Shaping a nanobody against a glutathione peroxidase

The target is a glutathione peroxidase from Bdellovibrionota, and the sequence used here may be one domain of the protein.

Target sequence: MKYFLTLLLLSFNLHANSFFDGIELKSARGKDLKISKGPVLVVNIATRCGYTPQLDELEKLSQTYAKKGLTVIGIPSNDFGGQTPESDEDVAKFCKLNYGVSFPITKKTIVSGSEKVELYKKLIKSSKETQDIQWNFEKFLISSDGSVVQRFSSTIKPESKEIKAAIDKLLP

Starting nanobody (VHH): EVQLQASGGGLVQAGGSLRLSCAASRSISNALFSGWYRQAPGKQRELVASISKDGTTYYPDSVKGRFAISRDNAENTVYLQMNSLKPEDTAVYYCNTLYKTPGQFWGQGTQVTVSS

Modelled complex:
């Protein structure tokens, strides 16, 4: 007589921004990333894209708003034309060395299609635009309480009036 | 304002070889990457070879061991040696450079057709 004990595995990935509760985020070196209190800008990034110079603007945006509580997160993906082929650590190194990136860079992640990770399922579902990720450097801005998600296309520059105004509305 | 001129495409039988050339109007020694992409009809453009500023190369598994990227900084030219060509290599091939400033540039395509 054998009993199968079905263990319900509860993922306790707790973050100060509750939007990310239950979402696993790992740095390029595989360490757990904990999202601090405040709004979050999530961007899928690439190393060999025409939009890759936006990393410079993302760093400037991060520096401008960090003390006010904004967290910028770069999420590398190889989904679009193979434009991010390096290892996770080499992606982070590329961003640091060439663009001075100081904000967190995660492990490479699948952001589009049927195998996209839970984070991207939640981002798309929570935004007003439910289409899949279309290209590198799409941006999602998440409010401090996780209740509002705004989506910006690849062509909207990080330091644009649109993105700055959206961030300003989410900060005290 | 970088102009890239790709050449060397053509018709070749399976098992054959081609060498593509990409002449740049600006120094490529400071490019973060130079590379070759291909696009078959109805498919997304995909990377098939890249070379970084320090000379590190990358190839996807589909071409690894068959394709070799190189560059000549004195001639501002990037090359793609394609050996053991297969019909599935049939595509328009585009060269590309990425500079930190002003960014990415594309060459016009060169058609490679591999007959069985």
């Amino acid at each position: 007589m054998k009993y199968f004990l079905t263990l319900l595995l509860l993922s306790f990935n707790l973050h100060a921004n509750s939007f990310f509760d239950g979402i696993e985020l790992k740095s390029a070196r595989g360490k757990d990333l904990k999202i601090s209190k405040g709004p979050v800008l999530v961007v899928n990034i690439a190393t060999r894209c025409g939009y890759t110079p936006q990393l410079d603007e993302l760093e400037k945006l991060s520096q401008t708003y960090a003390k006010k509580g904004l967290t910028v997160i770069g999420i590398p993906s190889n989904d679009f034309g193979g434009q991010t082929p390096e290892s996770d650590e080499d992606v982070a190194k590329f961003c640091k060395l060439n663009y001075g990136v100081s904000f967190p860079i995660t492990k490479k992640t699948i952001v589009s299609g049927s195998e996209k990770v839970e984070l991207y399922k939640k981002l798309i579902k929570s935004s007003k635009e439910t289409q899949d990720i279309q290209w590198n450097f799409e941006k999602f801005l998440i409010s401090s309480d996780g209740s509002v998600v705004q989506r910006f296309s690849s062509t909207i520059k990080p330091e644009s009036k649109e993105i700055k105004a959206a961030i300003d509305k989410l900060l005290p | 304002e970088v102009q890239l001129q790709a050449s060397g495409g053509g018709l070749v039988q399976a098992g054959g070889s081609l060498r593509l050339s990409c002449a740049a109007s600006r120094s490529i020694s400071n490019a973060l990457f130079s590379g070759w992409y291909r696009q078959a009809p109805g498919k997304q453009r995909e990377l098939v070879a890249s070379i970084s500023k320090d000379g590190t190369t990358y190839y996807p598994d589909s071409v690894k061991g068959r394709f070799a990227i190189s560059r000549d900084n004195a001639e501002n030219t990037v090359y793609l040696q394609m050996n053991s060509l297969k019909p599935e290599d049939t595509a328009v091939y585009y060269c590309n450079t990425l500079y930190k400033t002003p960014g990415q540039f594309w060459g016009q395509g060169t058609q490679v057709t591999v007959s069985s």

The site combines the target's loop residues T47 to G50, D79 to Q83, P85, E86 and W135 with its helical residues T52, P53, D56, D90, F94, N98 and Y99. Numbering runs sequentially along each chain and follows no antibody scheme.

All structures and outcomes here are computed, and none has been confirmed by experiment. Each trial mutates the best design so far, called the reference, and is compared with it.

What happens when the binder takes F33E and K100F together? In CDR1, F33 rests against target T47, R48 and F94, while K100 in CDR3 touches target Y99 and hydrogen-bonds to the backbone of target N98. The variant ranks far worse, and the starting design remains the reference. No reliable binding pose emerges, and this trial cannot separate the effects of the two mutations.

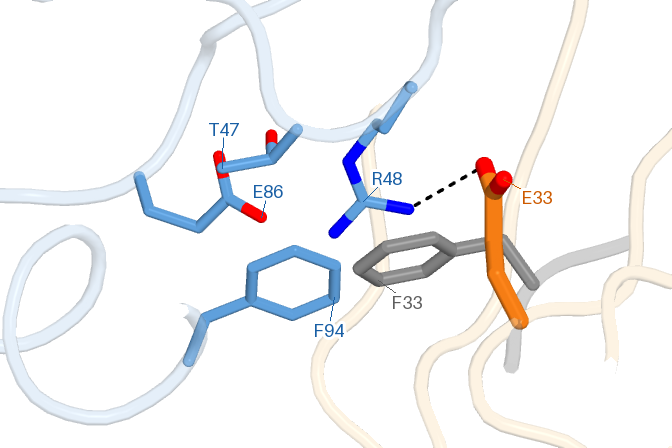
F33E is shown near target T47, R48, E86 and F94, with the old side chain in gray, the new one in orange and the target's residues in blue. These views use one predicted model apiece and draw its polar contacts as dashes; the discussion ignores those that don't recur across predictions.

How does the pair Y58R and K100P fare? Binder Y58, in CDR2, lies against target P85, and binder K100 meets target N98 and Y99. A much weaker binder is expected, so neither mutation is kept. The nanobody cannot be placed with confidence. Proline restricts the backbone and arginine replaces an aromatic ring with a charge, and either might contribute.

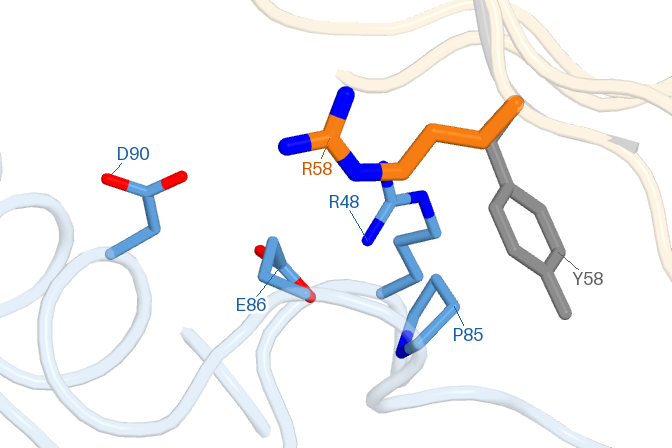
Y58R is overlaid on the reference pose near target R48, P85, E86 and D90.

What does F33E do alone, replacing the binder ring that meets target T47, R48 and F94? It ranks far worse and is dropped. The pose is uncertain, but a carboxylate is probably costly to bury beside the target's F94 ring, even with an arginine nearby.

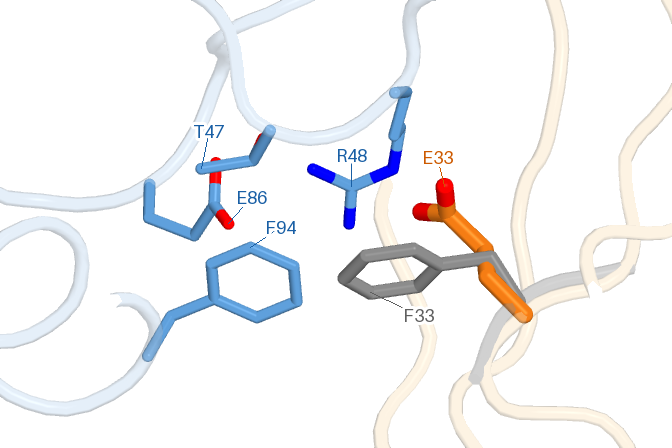
F33E is laid onto the reference pose beside target T47, R48, E86 and F94.

And what of F33I, which offers the same target residues an aliphatic side chain? This too is expected to be a much weaker binder and is set aside. With no dependable pose, the contacts offer no explanation, although hydrophobicity alone seems insufficient here.

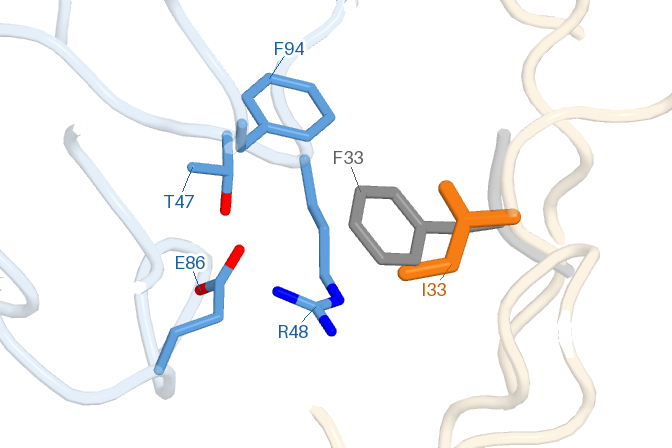
F33I is superimposed on the reference pose, with target T47, R48, E86 and F94.

What follows from S50D in CDR2, where the binder's serine touches and hydrogen-bonds to target R48? The design ranks better and becomes the reference. D50 stays against R48 and forms a salt bridge with it, while the binder's framework residue Y37 gains contact with target Q83. Pairing the arginine's positive charge with a short acidic side chain is the likely benefit.

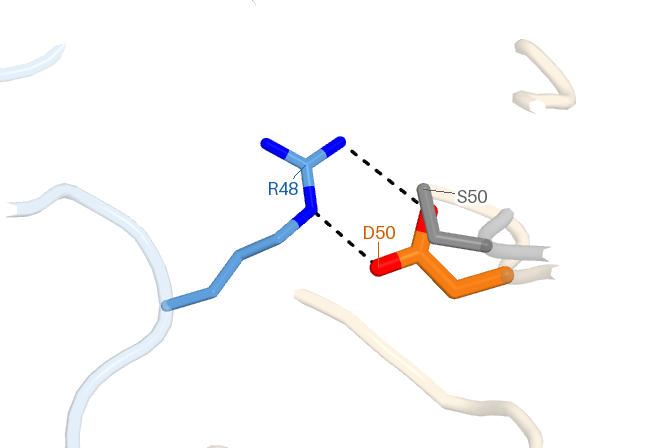
S50D is shown beside target R48.

How do F33T and Q104F work together? Binder F33 now touches target R48 and F94, and Q104 in CDR3 lies on target G50 and hydrogen-bonds to the backbone of target R48 and G50. The result is expected to be a stronger binder, and both mutations join the reference.

T33 touches only R48, while F104 spreads over target R48, C49 and G50. Binder L32 gains contact with target N98, and binder L47 with target G82 and P85. Meanwhile binder L98 leaves R48, and binder K100 loses its backbone hydrogen bond to N98. Broader packing may outweigh the lost hydrogen bonds, but neither mutation can be credited alone.

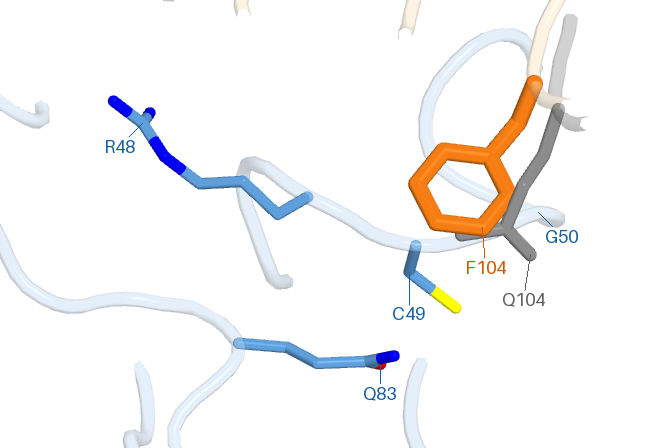
Q104F is shown with target R48, C49, G50 and Q83.

What is the effect of D50E, which lengthens the binder acid paired with target R48? The variant ranks far worse, so D50 stays. No convincing pose is found. Since the charge is unchanged, and the short serine also gives a defined pose, the extra methylene probably misplaces the carboxylate or crowds the site.

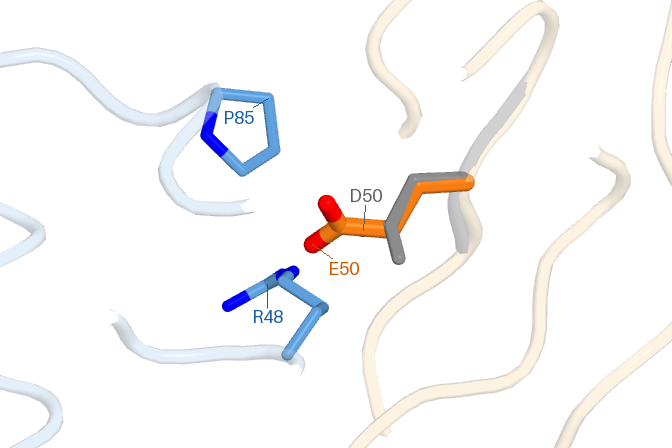
D50E is overlaid on the reference pose near target R48 and P85.

What does T33Y do, given that the binder's threonine touches only target R48? A far weaker binder is predicted, and T33 is retained. The tyrosine contacts target R48 and F94 and hydrogen-bonds to target E86. However, binder L47 loses target G82 and P85, and binder S52 loses a hydrogen bond it makes to R48 in the reference. The tyrosine may win its own contacts by displacing other parts of the interface.

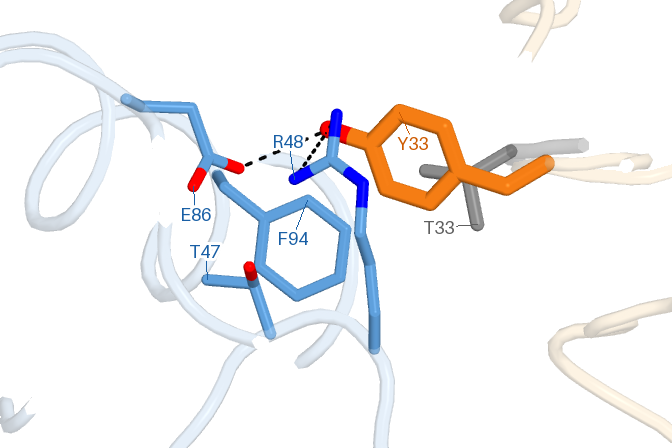
T33Y is shown among target T47, R48, E86 and F94.

What comes of K100R and F104M in CDR3? At this stage binder K100 forms a salt bridge with target D56 and touches target Y99, while binder F104 covers target R48, C49 and G50. The pair ranks better and is carried forward. R100 keeps the lysine's contacts and restores the hydrogen bond to the backbone of target N98, and M104 covers the same residues as the ring did. Arginine's broad guanidinium group may serve both polar partners at once, and flexible methionine may fit the loop more easily, but their shares are unknown.

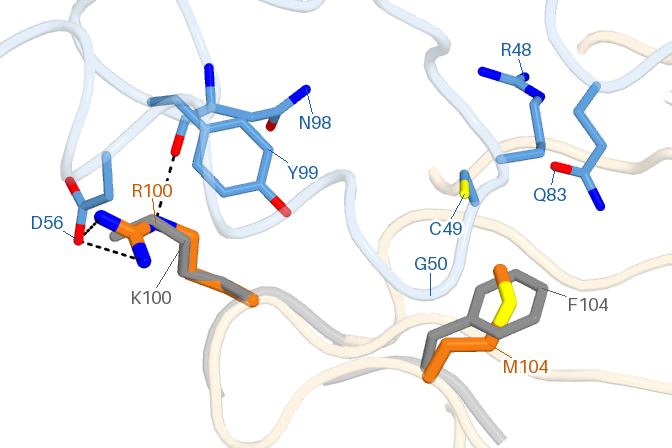
K100R and F104M are shown with target R48, C49, G50, D56, N98 and Y99.

How does T33Y fare in this new reference, where the threonine still rests on target R48? It ranks far worse and is discarded. Y33 again reaches target R48, F94 and E86, and the same contacts of binder L47 and S52 disappear. The repeat suggests that this trade does not depend on the recent CDR3 mutations.

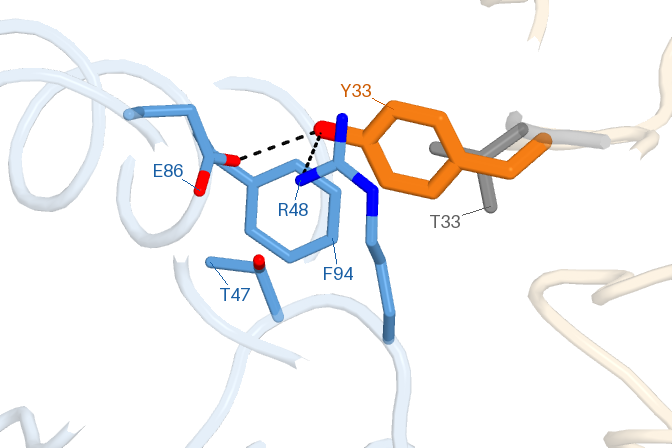
T33Y is shown next to target T47, R48, E86 and F94.

What if the binder takes Y58W and N96Y? Its Y58 lies against target P85 and E86, while its N96, in CDR3, only grazes target R48. Binding is expected to be much weaker, and the reference stands. W58 keeps only P85, and Y96 presses on R48. Binder L47 loses its backbone hydrogen bond with target G81 and its contact with target G82, and binder S52 lets go of R48. Added bulk at either position may push the target's loops and the nanobody apart.

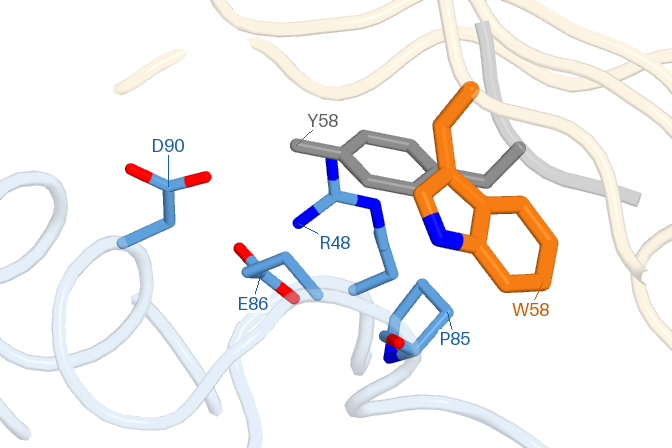
Y58W is shown with target R48, P85, E86 and D90.

How does CDR2 respond to S52T and Y58K? Binder S52 hydrogen-bonds to target R48, and binder Y58 covers target P85 and E86. This design ranks worse and is not adopted. The new threonine scarcely reaches R48, and K58 holds only P85. Binder D50 gains contact with P85, while binder L98 loses its contact with the target's T52. The missing hydrogen bond and the missing ring are both plausible causes.

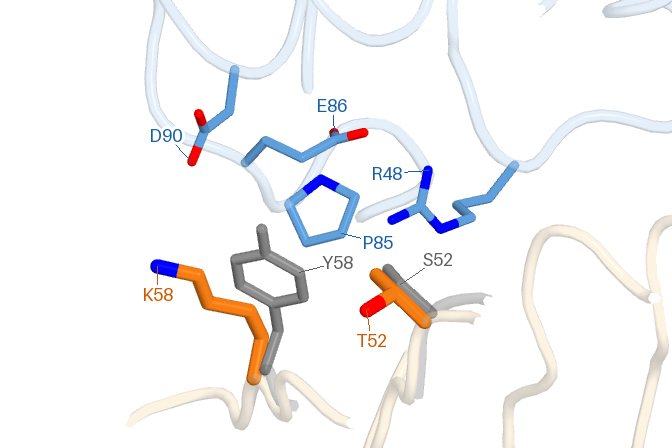
S52T and Y58K are shown near target R48, P85, E86 and D90.

What happens with D50S and L98F? Binder D50 pairs with target R48, and L98 in CDR3 touches target T52. The variant ranks far worse, leaving the reference unchanged. S50 still touches R48, but a hydrogen bond replaces the salt bridge, and F98 meets target T52 and P53. Losing the charge pair probably matters, in line with the earlier gain from S50D.

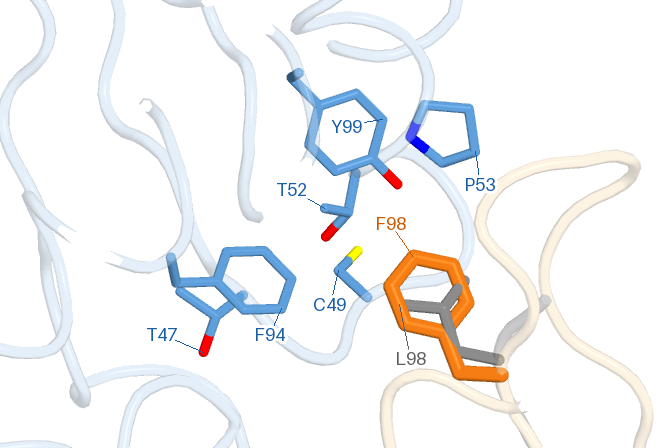
L98F is shown with target T47, C49, T52, P53, F94 and Y99.

What does Y58K do by itself, removing the binder ring from target P85 and E86? It is expected to give a weaker binder, so Y58 remains. The lysine keeps P85 but not E86, and binder L98 again loses target T52. This mutation is thus enough for a setback without S52T, perhaps because a flat ring covers the proline and its neighbor better than a flexible chain does.

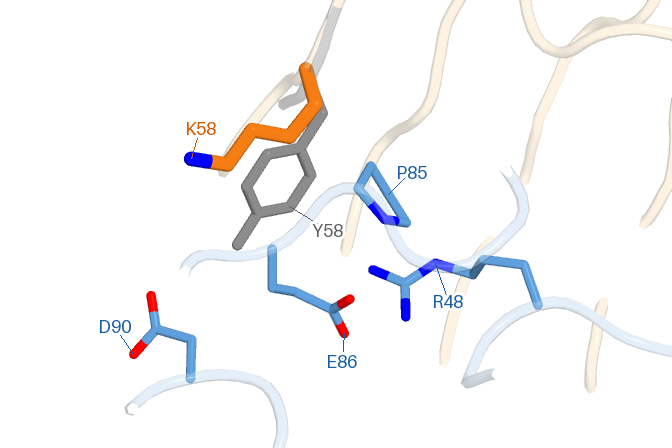
Y58K is shown beside target R48, P85, E86 and D90.

Where do Y58S and L98Y lead? The binder's tyrosine contacts target P85 and E86, and its leucine contacts target T52. The combination ranks far worse and is dropped. There is no trustworthy pose from which to read contacts, so lost surface at binder position 58 and crowding at 98 remain guesses.

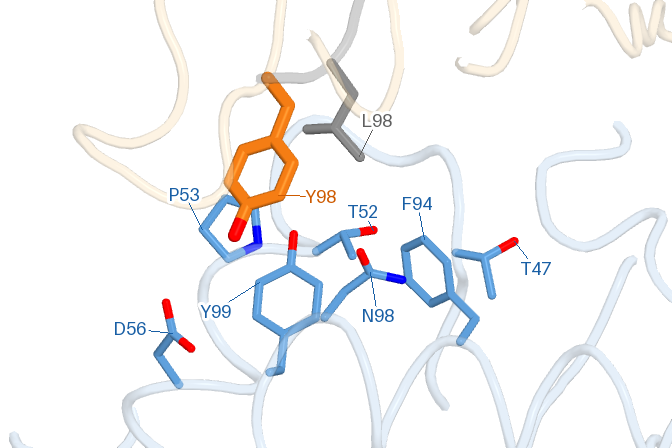
L98Y is laid onto the reference pose near target T52, P53, D56, F94 and Y99.

What does L98F do alone, where the binder's leucine meets target T52? It ranks worse, and L98 is kept. The ring touches target T52 and P53, but binder Y37 loses target Q83, suggesting that the larger side chain shifts the nanobody. The drop is smaller than when D50S accompanies it, which supports the value of the aspartate.

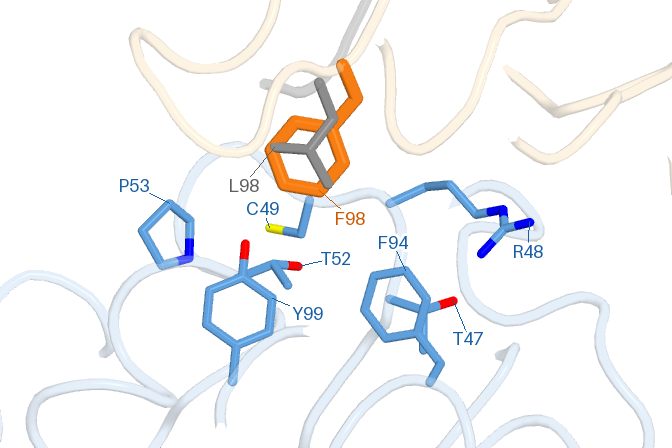
L98F is shown among target T47, R48, C49, T52, P53, F94 and Y99.

What results from N96Q and R100N? Binder N96 just brushes target R48, whereas binder R100 engages target D56, Y99 and the backbone of N98. A far weaker binder is expected, and neither mutation is retained. The placement is unreliable. Asparagine is short and neutral and cannot keep the salt bridge, which is a likely cost, though N96Q may also contribute.

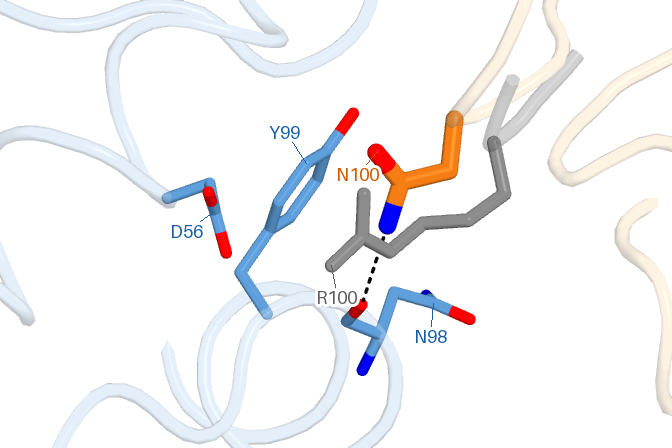
R100N is overlaid on the reference pose with target D56, N98 and Y99.

The best design overall carries F33T, S50D, K100R and Q104M. It ranks far better than the starting nanobody, and its interface is predicted with confidence.

Final sequence: EVQLQASGGGLVQAGGSLRLSCAASRSISNALTSGWYRQAPGKQRELVADISKDGTTYYPDSVKGRFAISRDNAENTVYLQMNSLKPEDTAVYYCNTLYRTPGMFWGQGTQVTVSS

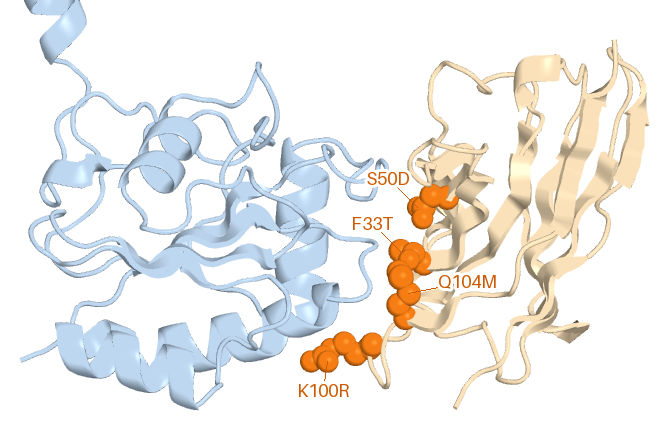
The whole final complex is shown with the target in pale blue, the binder in pale orange and the side chains that differ from the start as orange spheres.

The predictions favor a binder built around target R48, with a short acid at binder position 50 for the salt bridge, serine at 52 for a hydrogen bond, and threonine at 33 alongside. In CDR3 they favor arginine at 100, reaching target D56, N98 and Y99, and a hydrophobic side chain such as methionine at 104, lying across target R48 to G50. The choices at 33, 100 and 104 come from paired mutations, so their individual worth is less certain than that of D50.

Around this center, the favored design keeps binder L32 against target F94, N98 and Y99, binder Y58 on target P85 and E86, and binder L98 on target T52. Its framework residues Y37, Q44 and L47 hold the target loop from G81 to P85. The predictions disfavor glutamate at binder position 50, glutamate, isoleucine or tyrosine at 33, lysine at 58 and phenylalanine at 98. More broadly, they argue against larger side chains that gain a local contact at the expense of those already made with target R48 and the neighboring loop.